Biochemist: A loop glycine, with no side chain to cover its backbone, marks this site on a putative transcriptional regulator from Pseudomonadota. The binder is a nanobody, numbered sequentially along its chain.

Target: MSTNEQIAALSRSEIDIGFVHPPLGTDERLDVRDYPAEDLIAVLPDDRQTHGVTLADIARHGLIMFPAAQGPALHAHIMDTFTKAGLDVQIVQEATRALTMLSLVSAGLGAALLPRSTQRLMFRGVRYAPITDVSLPAWPLAVITKRRPRPTIVDSVWKLLVQT

Starting nanobody: QVQLQESGGGLEQPGGSLRLSCATSGVDFSLVSIGWYRQAPGKQRELVATFNSGGITYYADFVEGRFTISRDNAKNTVYLQMNGLRPEDTAVYYCHAKIRLRGSTELHNYWGQGTQVTVSS

Backbone model:
Amino acid sequence: MSTNEQIAALSRSEIDIGFVHPPLGTDERLDVRDYPAEDLIAVLPDDRQTHGVTLADIARHGLIMFPAAQGPALHAHIMDTFTKAGLDVQIVQEATRALTMLSLVSAGLGAALLPRSTQRLMFRGVRYAPITDVSLPAWPLAVITKRRPRPTIVDSVWKLLVQT
Amino acid sequence: QVQLQESGGGLEQPGGSLRLSCATSGVDFSLVSIGWYRQAPGKQRELVATFNSGGITYYADFVEGRFTISRDNAKNTVYLQMNGLRPEDTAVYYCHAKIRLRGSTELHNYWGQGTQVTVSS
Repeated sequence: MSTNEQIAALSRSEIDIGFVHPPLGTDERLDVRDYPAEDLIAVLPDDRQTHGVTLADIARHGLIMFPAAQGPALHAHIMDTFTKAGLDVQIVQEATRALTMLSLVSAGLGAALLPRSTQRLMFRGVRYAPITDVSLPAWPLAVITKRRPRPTIVDSVWKLLVQT
Repeated sequence: QVQLQESGGGLEQPGGSLRLSCATSGVDFSLVSIGWYRQAPGKQRELVATFNSGGITYYADFVEGRFTISRDNAKNTVYLQMNGLRPEDTAVYYCHAKIRLRGSTELHNYWGQGTQVTVSS
């Protein structure tokens, strides 16, 4: 989903929180927090371990991934990183929302790649692990949501995401 | 060796109910996740509901609170209670498990053969 498609989906409440590539136009209906370019971190089902993971470990779980149309450049770069490592990763489930991805990971369906700052959410049933054998693309990111009012859970997640 | 056997499908009227069962059997394993997918003719298989060994669940948006996944550990059986059935729920329903076999570090995916659910229009 492109930046414009995410903004439209937010205004229709089809998604609660969007991750987009700056620069963004001004939109008074949105709260926006710009992030510096930021590494991705792996999110896996919680196995109570604390060590980092390899691309092979992620591929073994299968990948929960956003649809290519949502972010074609980032999608292609992530998939190319696996291909260059000689890995045939399977996308086991598509999801358009970060919270949906976290829910699927916590339910054991696969692993996801999300911005490192996502670990501030401390989502139950997942573990966050740095990727130790390659660097994934570091894309400039912004987090967007509808201005208040919004559901209490969405507002709580937003506040965690925008903390320093 | 690990086997998933679905049952409980059938023909229902709109608004009706069915309970699908998935019996698990085979060599010693630990469950990572287990749940239900469905596939309507000409469509891709899609996730319906799943949960992990700790009881964390996920339901697809189209479920809209109508279906409930549950497990009976004593019988090694997972259920999908389907209420408020609609014609668009017509599909073959497949049980899927992601497991780790005893003595293995690899994760394995197992599928049942499917059970037909048909909701008349």

Structural biologist: That is the target's Gly108, just beyond a helix that meets the nanobody's CDR2. Every structure and binding outcome here is computed rather than measured. Each variant is compared with the parent sequence, the best design so far.

Biochemist: What would you expect from Thr105Gly in the binder's CDR3?

Structural biologist: Weaker binding, likely. The threonine only grazes target Arg60, and with glycine no reliable pose emerges. So faint a contact explains little; glycine may loosen the loop.

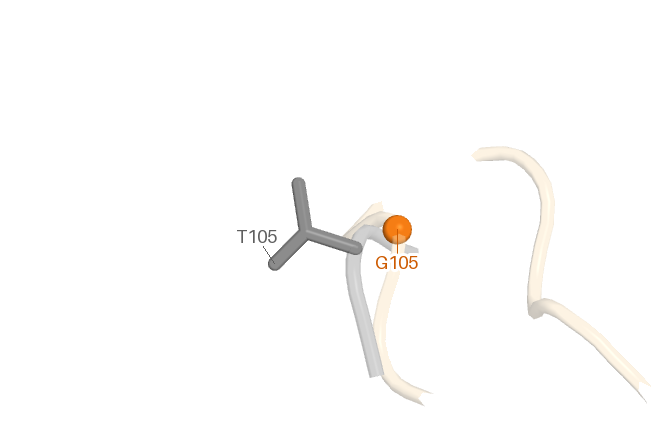
Thr105Gly, with the old side chain gray and the new orange; target residues, blue in these close-ups, are too distant to appear. Dashes in these pictures mark polar contacts in a single prediction; a bond that most other predictions lack is treated as absent in the text.

Biochemist: Is Leu107Phe, also in CDR3, predicted to be the better binder?

Structural biologist: Yes, far better, and it becomes the parent sequence. Leucine rests against target His61, while phenylalanine reaches Arg60 too. A broad ring plausibly suits those flat-ended side chains.

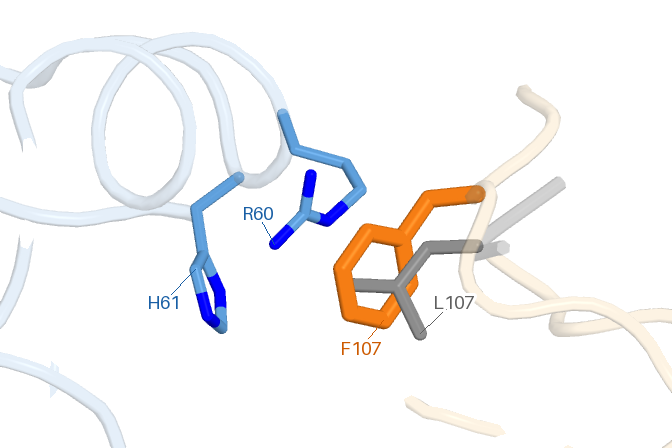
Leu107Phe with target Arg60 and His61.

Biochemist: Is Phe107Lys predicted to strengthen or weaken binding?

Structural biologist: To weaken it greatly. The ring's packing on target Arg60 and His61 goes, and the model cannot place the binder confidently. A positive charge beside arginine is probably unwelcome.

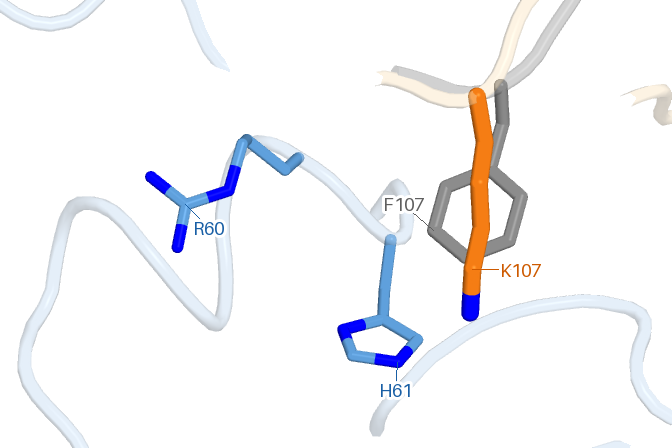
Phe107Lys with target Arg60 and His61.

Biochemist: After Tyr58Phe in CDR2, does the binder attach better?

Structural biologist: Yes, it is predicted to, and we keep the change. Either ring lies against Thr100, Ser103 and Leu104 on the target helix. Unchanged contacts don't explain the gain, though shedding the hydroxyl may make the ring easier to bury.

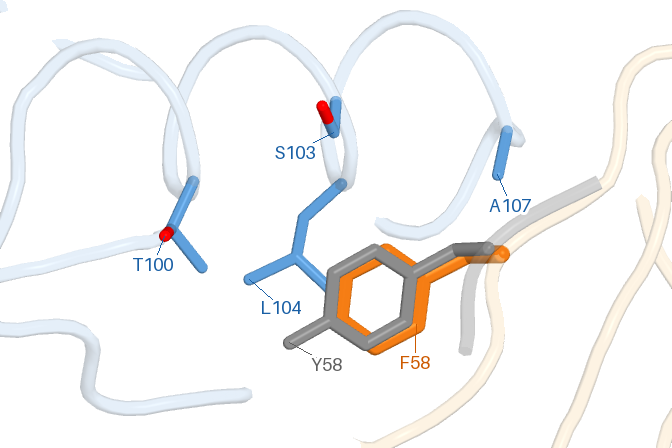
Tyr58Phe with target Thr100, Ser103, Leu104 and Ala107.

Biochemist: Does Val32Ile in CDR1 weaken or strengthen the association?

Structural biologist: It weakens it sharply in the prediction. Valine sits against target Gly108, whereas isoleucine merely brushes Ala107 and Gly108. The extra carbon may spoil a close fit.

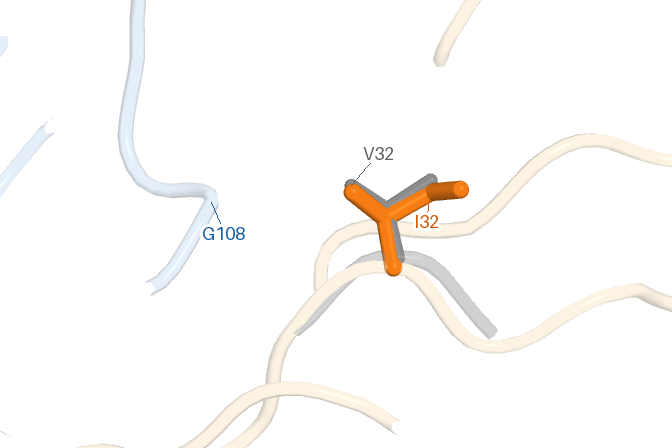
Val32Ile with target Gly108.

Biochemist: Would Ser33Val, next along CDR1, hurt how the binder sticks?

Structural biologist: Yes, it's predicted to hurt badly. Serine also nestles against target Gly108, and valine leaves the docking uncertain. A branched, nonpolar group may fit poorly against that backbone.

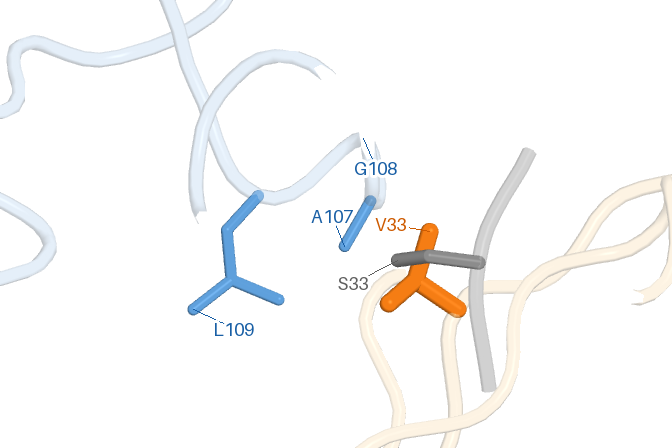
Ser33Val with target Ala107, Gly108 and Leu109.

Biochemist: What would you expect from Ser33Thr?

Structural biologist: Weaker binding, probably. Threonine keeps the packing on target Gly108 and adds a hydrogen bond to its backbone, but binder Val32 loses its own contact there. The new bond apparently fails to pay for that disturbance.

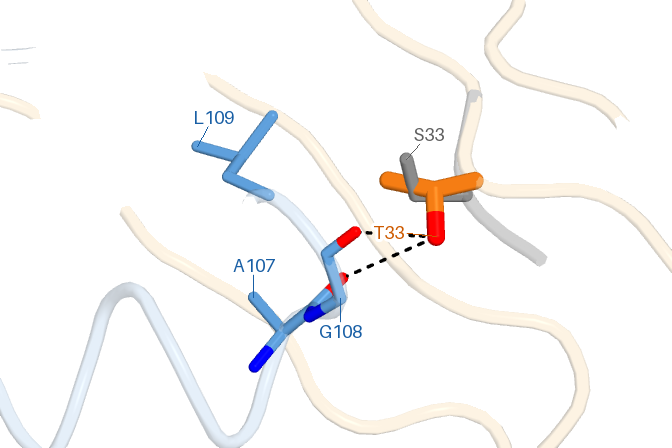
Ser33Thr with target Ala107, Gly108 and Leu109.

Biochemist: Is Asn52Asp in CDR2 predicted to be the better binder?

Structural biologist: No, much worse. Asparagine hydrogen-bonds to the backbone of target Ser106 and leans on Ala107; aspartate yields no dependable pose. If the partner is a backbone carbonyl, aspartate would offer it a negative charge in place of a donor.

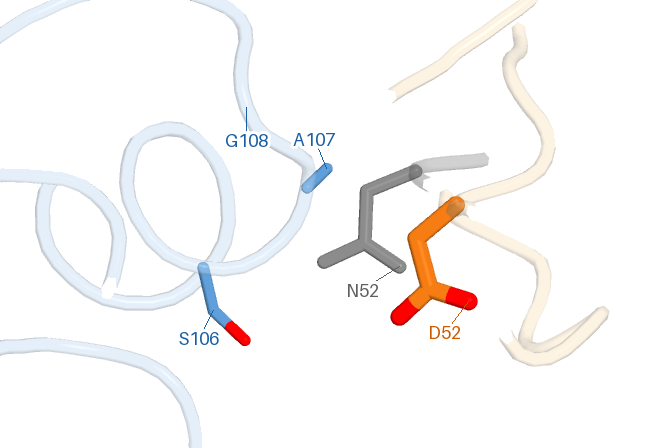
Asn52Asp with target Ser106, Ala107 and Gly108.

Biochemist: Is Val32Leu predicted to strengthen or weaken binding?

Structural biologist: To weaken it considerably. Valine's fit against target Gly108 gives way to an uncertain arrangement. Leucine and isoleucine both do poorly, which suggests little spare room.

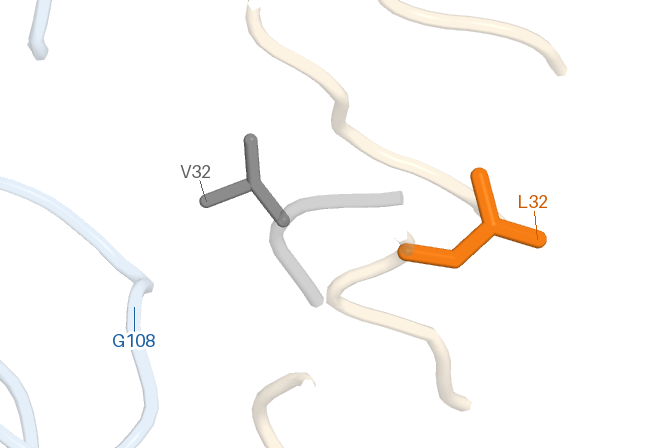
Val32Leu with target Gly108.

Biochemist: After Glu106Pro in CDR3, does the binder attach better?

Structural biologist: No, far less well by prediction. Glutamate lies against target Arg60, and with proline no convincing complex forms. Proline removes a complementary charge and constrains the backbone; either could matter.

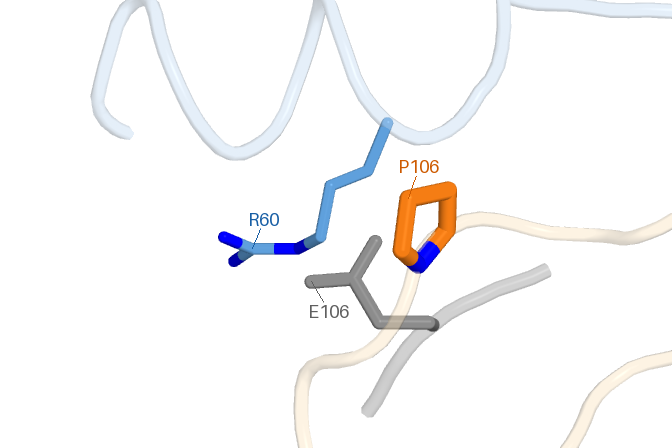
Glu106Pro with target Arg60.

Biochemist: Does Glu106Arg weaken or strengthen the association?

Structural biologist: The model has it much weaker. Unlike glutamate, the arginine holds no consistent contact with the target. Both replacements remove the acid beside target Arg60, so I infer that negative charge helps.

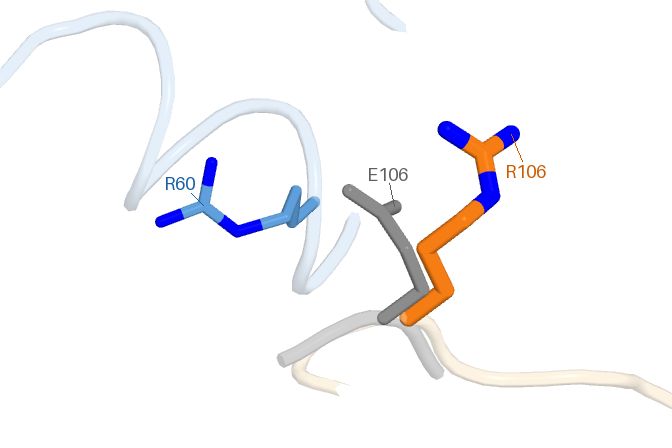
Glu106Arg with target Arg60.

Biochemist: Would Phe51Ile in CDR2 hurt how the binder sticks?

Structural biologist: Yes, severely, the prediction says. Phenylalanine only skims target Ala107, yet isoleucine leaves the pose unresolved. The contacts don't account for this; the effect may lie within the nanobody.

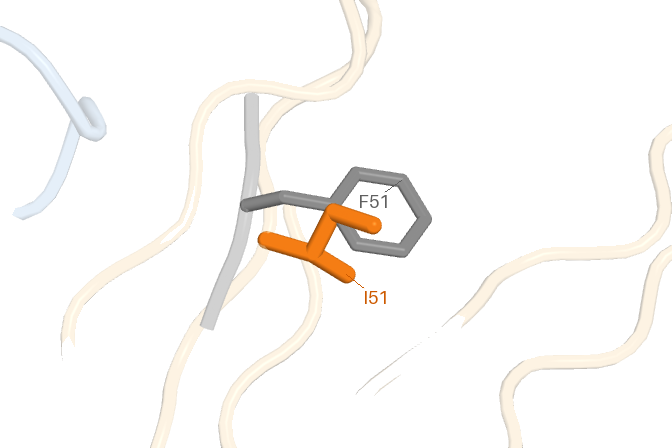
Phe51Ile, with no target residue near enough to draw.

Biochemist: What would you expect from Phe58Asn?

Structural biologist: Expect much weaker binding. The ring covers target Thr100, Ser103 and Leu104, while asparagine gives no trustworthy placement. A small polar amide probably cannot replace that broad nonpolar face.

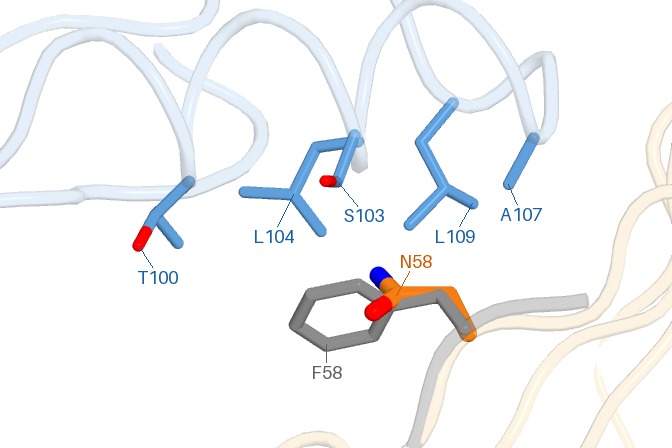
Phe58Asn laid onto the earlier design's pose, with target Thr100, Ser103, Leu104, Ala107 and Leu109.

Biochemist: Is Ser33Ala predicted to be the better binder?

Structural biologist: No, worse. Serine's packing on target Gly108 fades to light touches on Ala107, Gly108 and Leu109, although binder Lys98 gains a hydrogen bond to the Gly108 backbone. Being small seems insufficient; the hydroxyl may complete the fit.

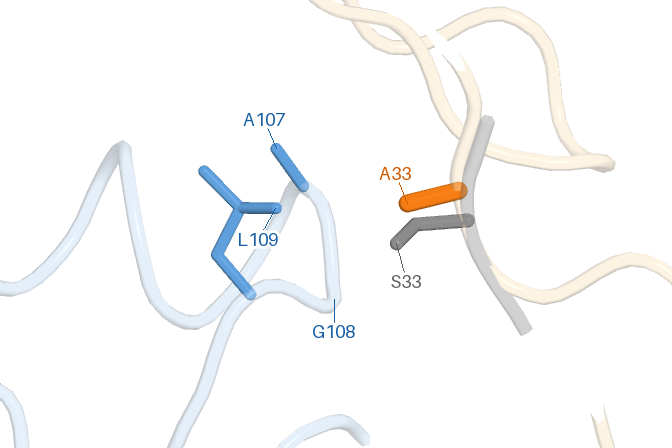
Ser33Ala with target Ala107, Gly108 and Leu109.

Biochemist: Is Ser33Glu predicted to strengthen or weaken binding?

Structural biologist: To weaken it drastically. Serine's contact with target Gly108 is replaced by no settled binding mode. Glutamate is probably too long and too charged for this spot.

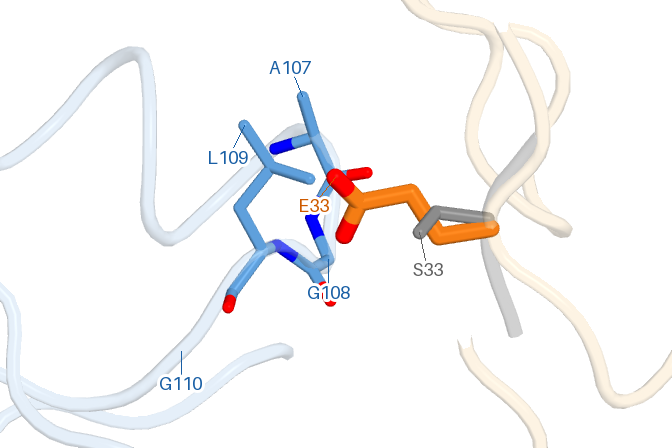
Ser33Glu laid onto the earlier design's pose, with target Ala107, Gly108, Leu109 and Gly110.

Biochemist: After Phe51Leu, does the binder attach better?

Structural biologist: Yes, it is predicted to, and this becomes the parent sequence. Leucine, like phenylalanine, scarcely reaches target Ala107, so contacts offer no explanation. Leucine may seat CDR2 better, while isoleucine, branching nearer the backbone, may distort it.

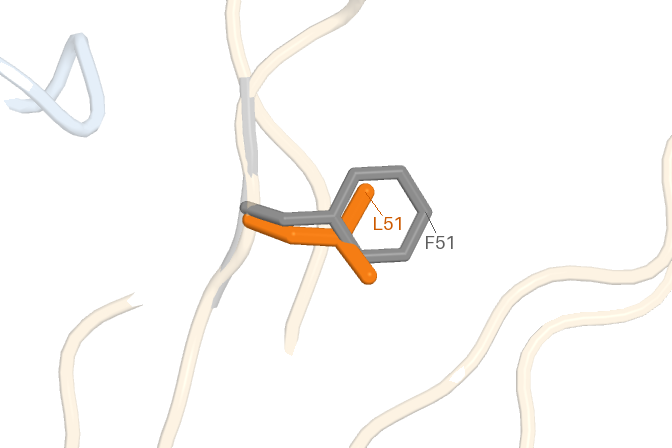
Phe51Leu, with no target residue near enough to draw.

Biochemist: Which design is best overall?

Structural biologist: Phe51Leu + Tyr58Phe + Leu107Phe. It is predicted to bind far better than the starting nanobody, with moderate confidence in the modelled interface.

Final nanobody: QVQLQESGGGLEQPGGSLRLSCATSGVDFSLVSIGWYRQAPGKQRELVATLNSGGITFYADFVEGRFTISRDNAKNTVYLQMNGLRPEDTAVYYCHAKIRLRGSTEFHNYWGQGTQVTVSS

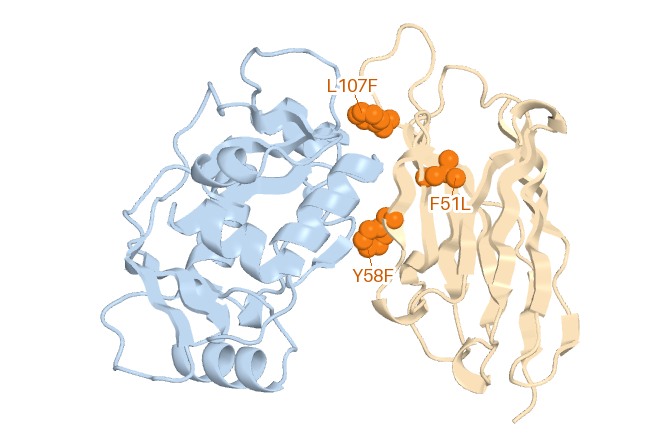
The final complex, with the target pale blue, the binder pale orange and side chains that differ from the start as orange spheres.

Biochemist: So what does this target want from a binder?

Structural biologist: The predictions favor phenylalanine at binder position 58, against the helix bearing Thr100, Ser103 and Leu104, and at binder position 107, against Arg60 and His61, with the binder's Glu106 alongside. Facing target Gly108, they favor the binder's compact Val32 and Ser33. Binder Asn52 supplies a neutral amide for the target's Ser106 backbone. At the margins, leucine is preferred at binder position 51, and threonine over glycine at 105.

Other modelled contacts go untested. Binder Asp61 forms a salt bridge with target Arg97, and binder Lys98 hydrogen-bonds to the backbone of target His61 and Leu109. The binder's Leu47 and Thr50 rest on that same leucine, with Leu47 also reaching target Gln93, and binder Ile56 lies against target Ser106.

The predictions argue against extra bulk facing target Gly108 and positive charge near target Arg60. In the binder, they also disfavor an acid at 33 or 52, a small polar residue at 58, isoleucine at 51 and proline at 106.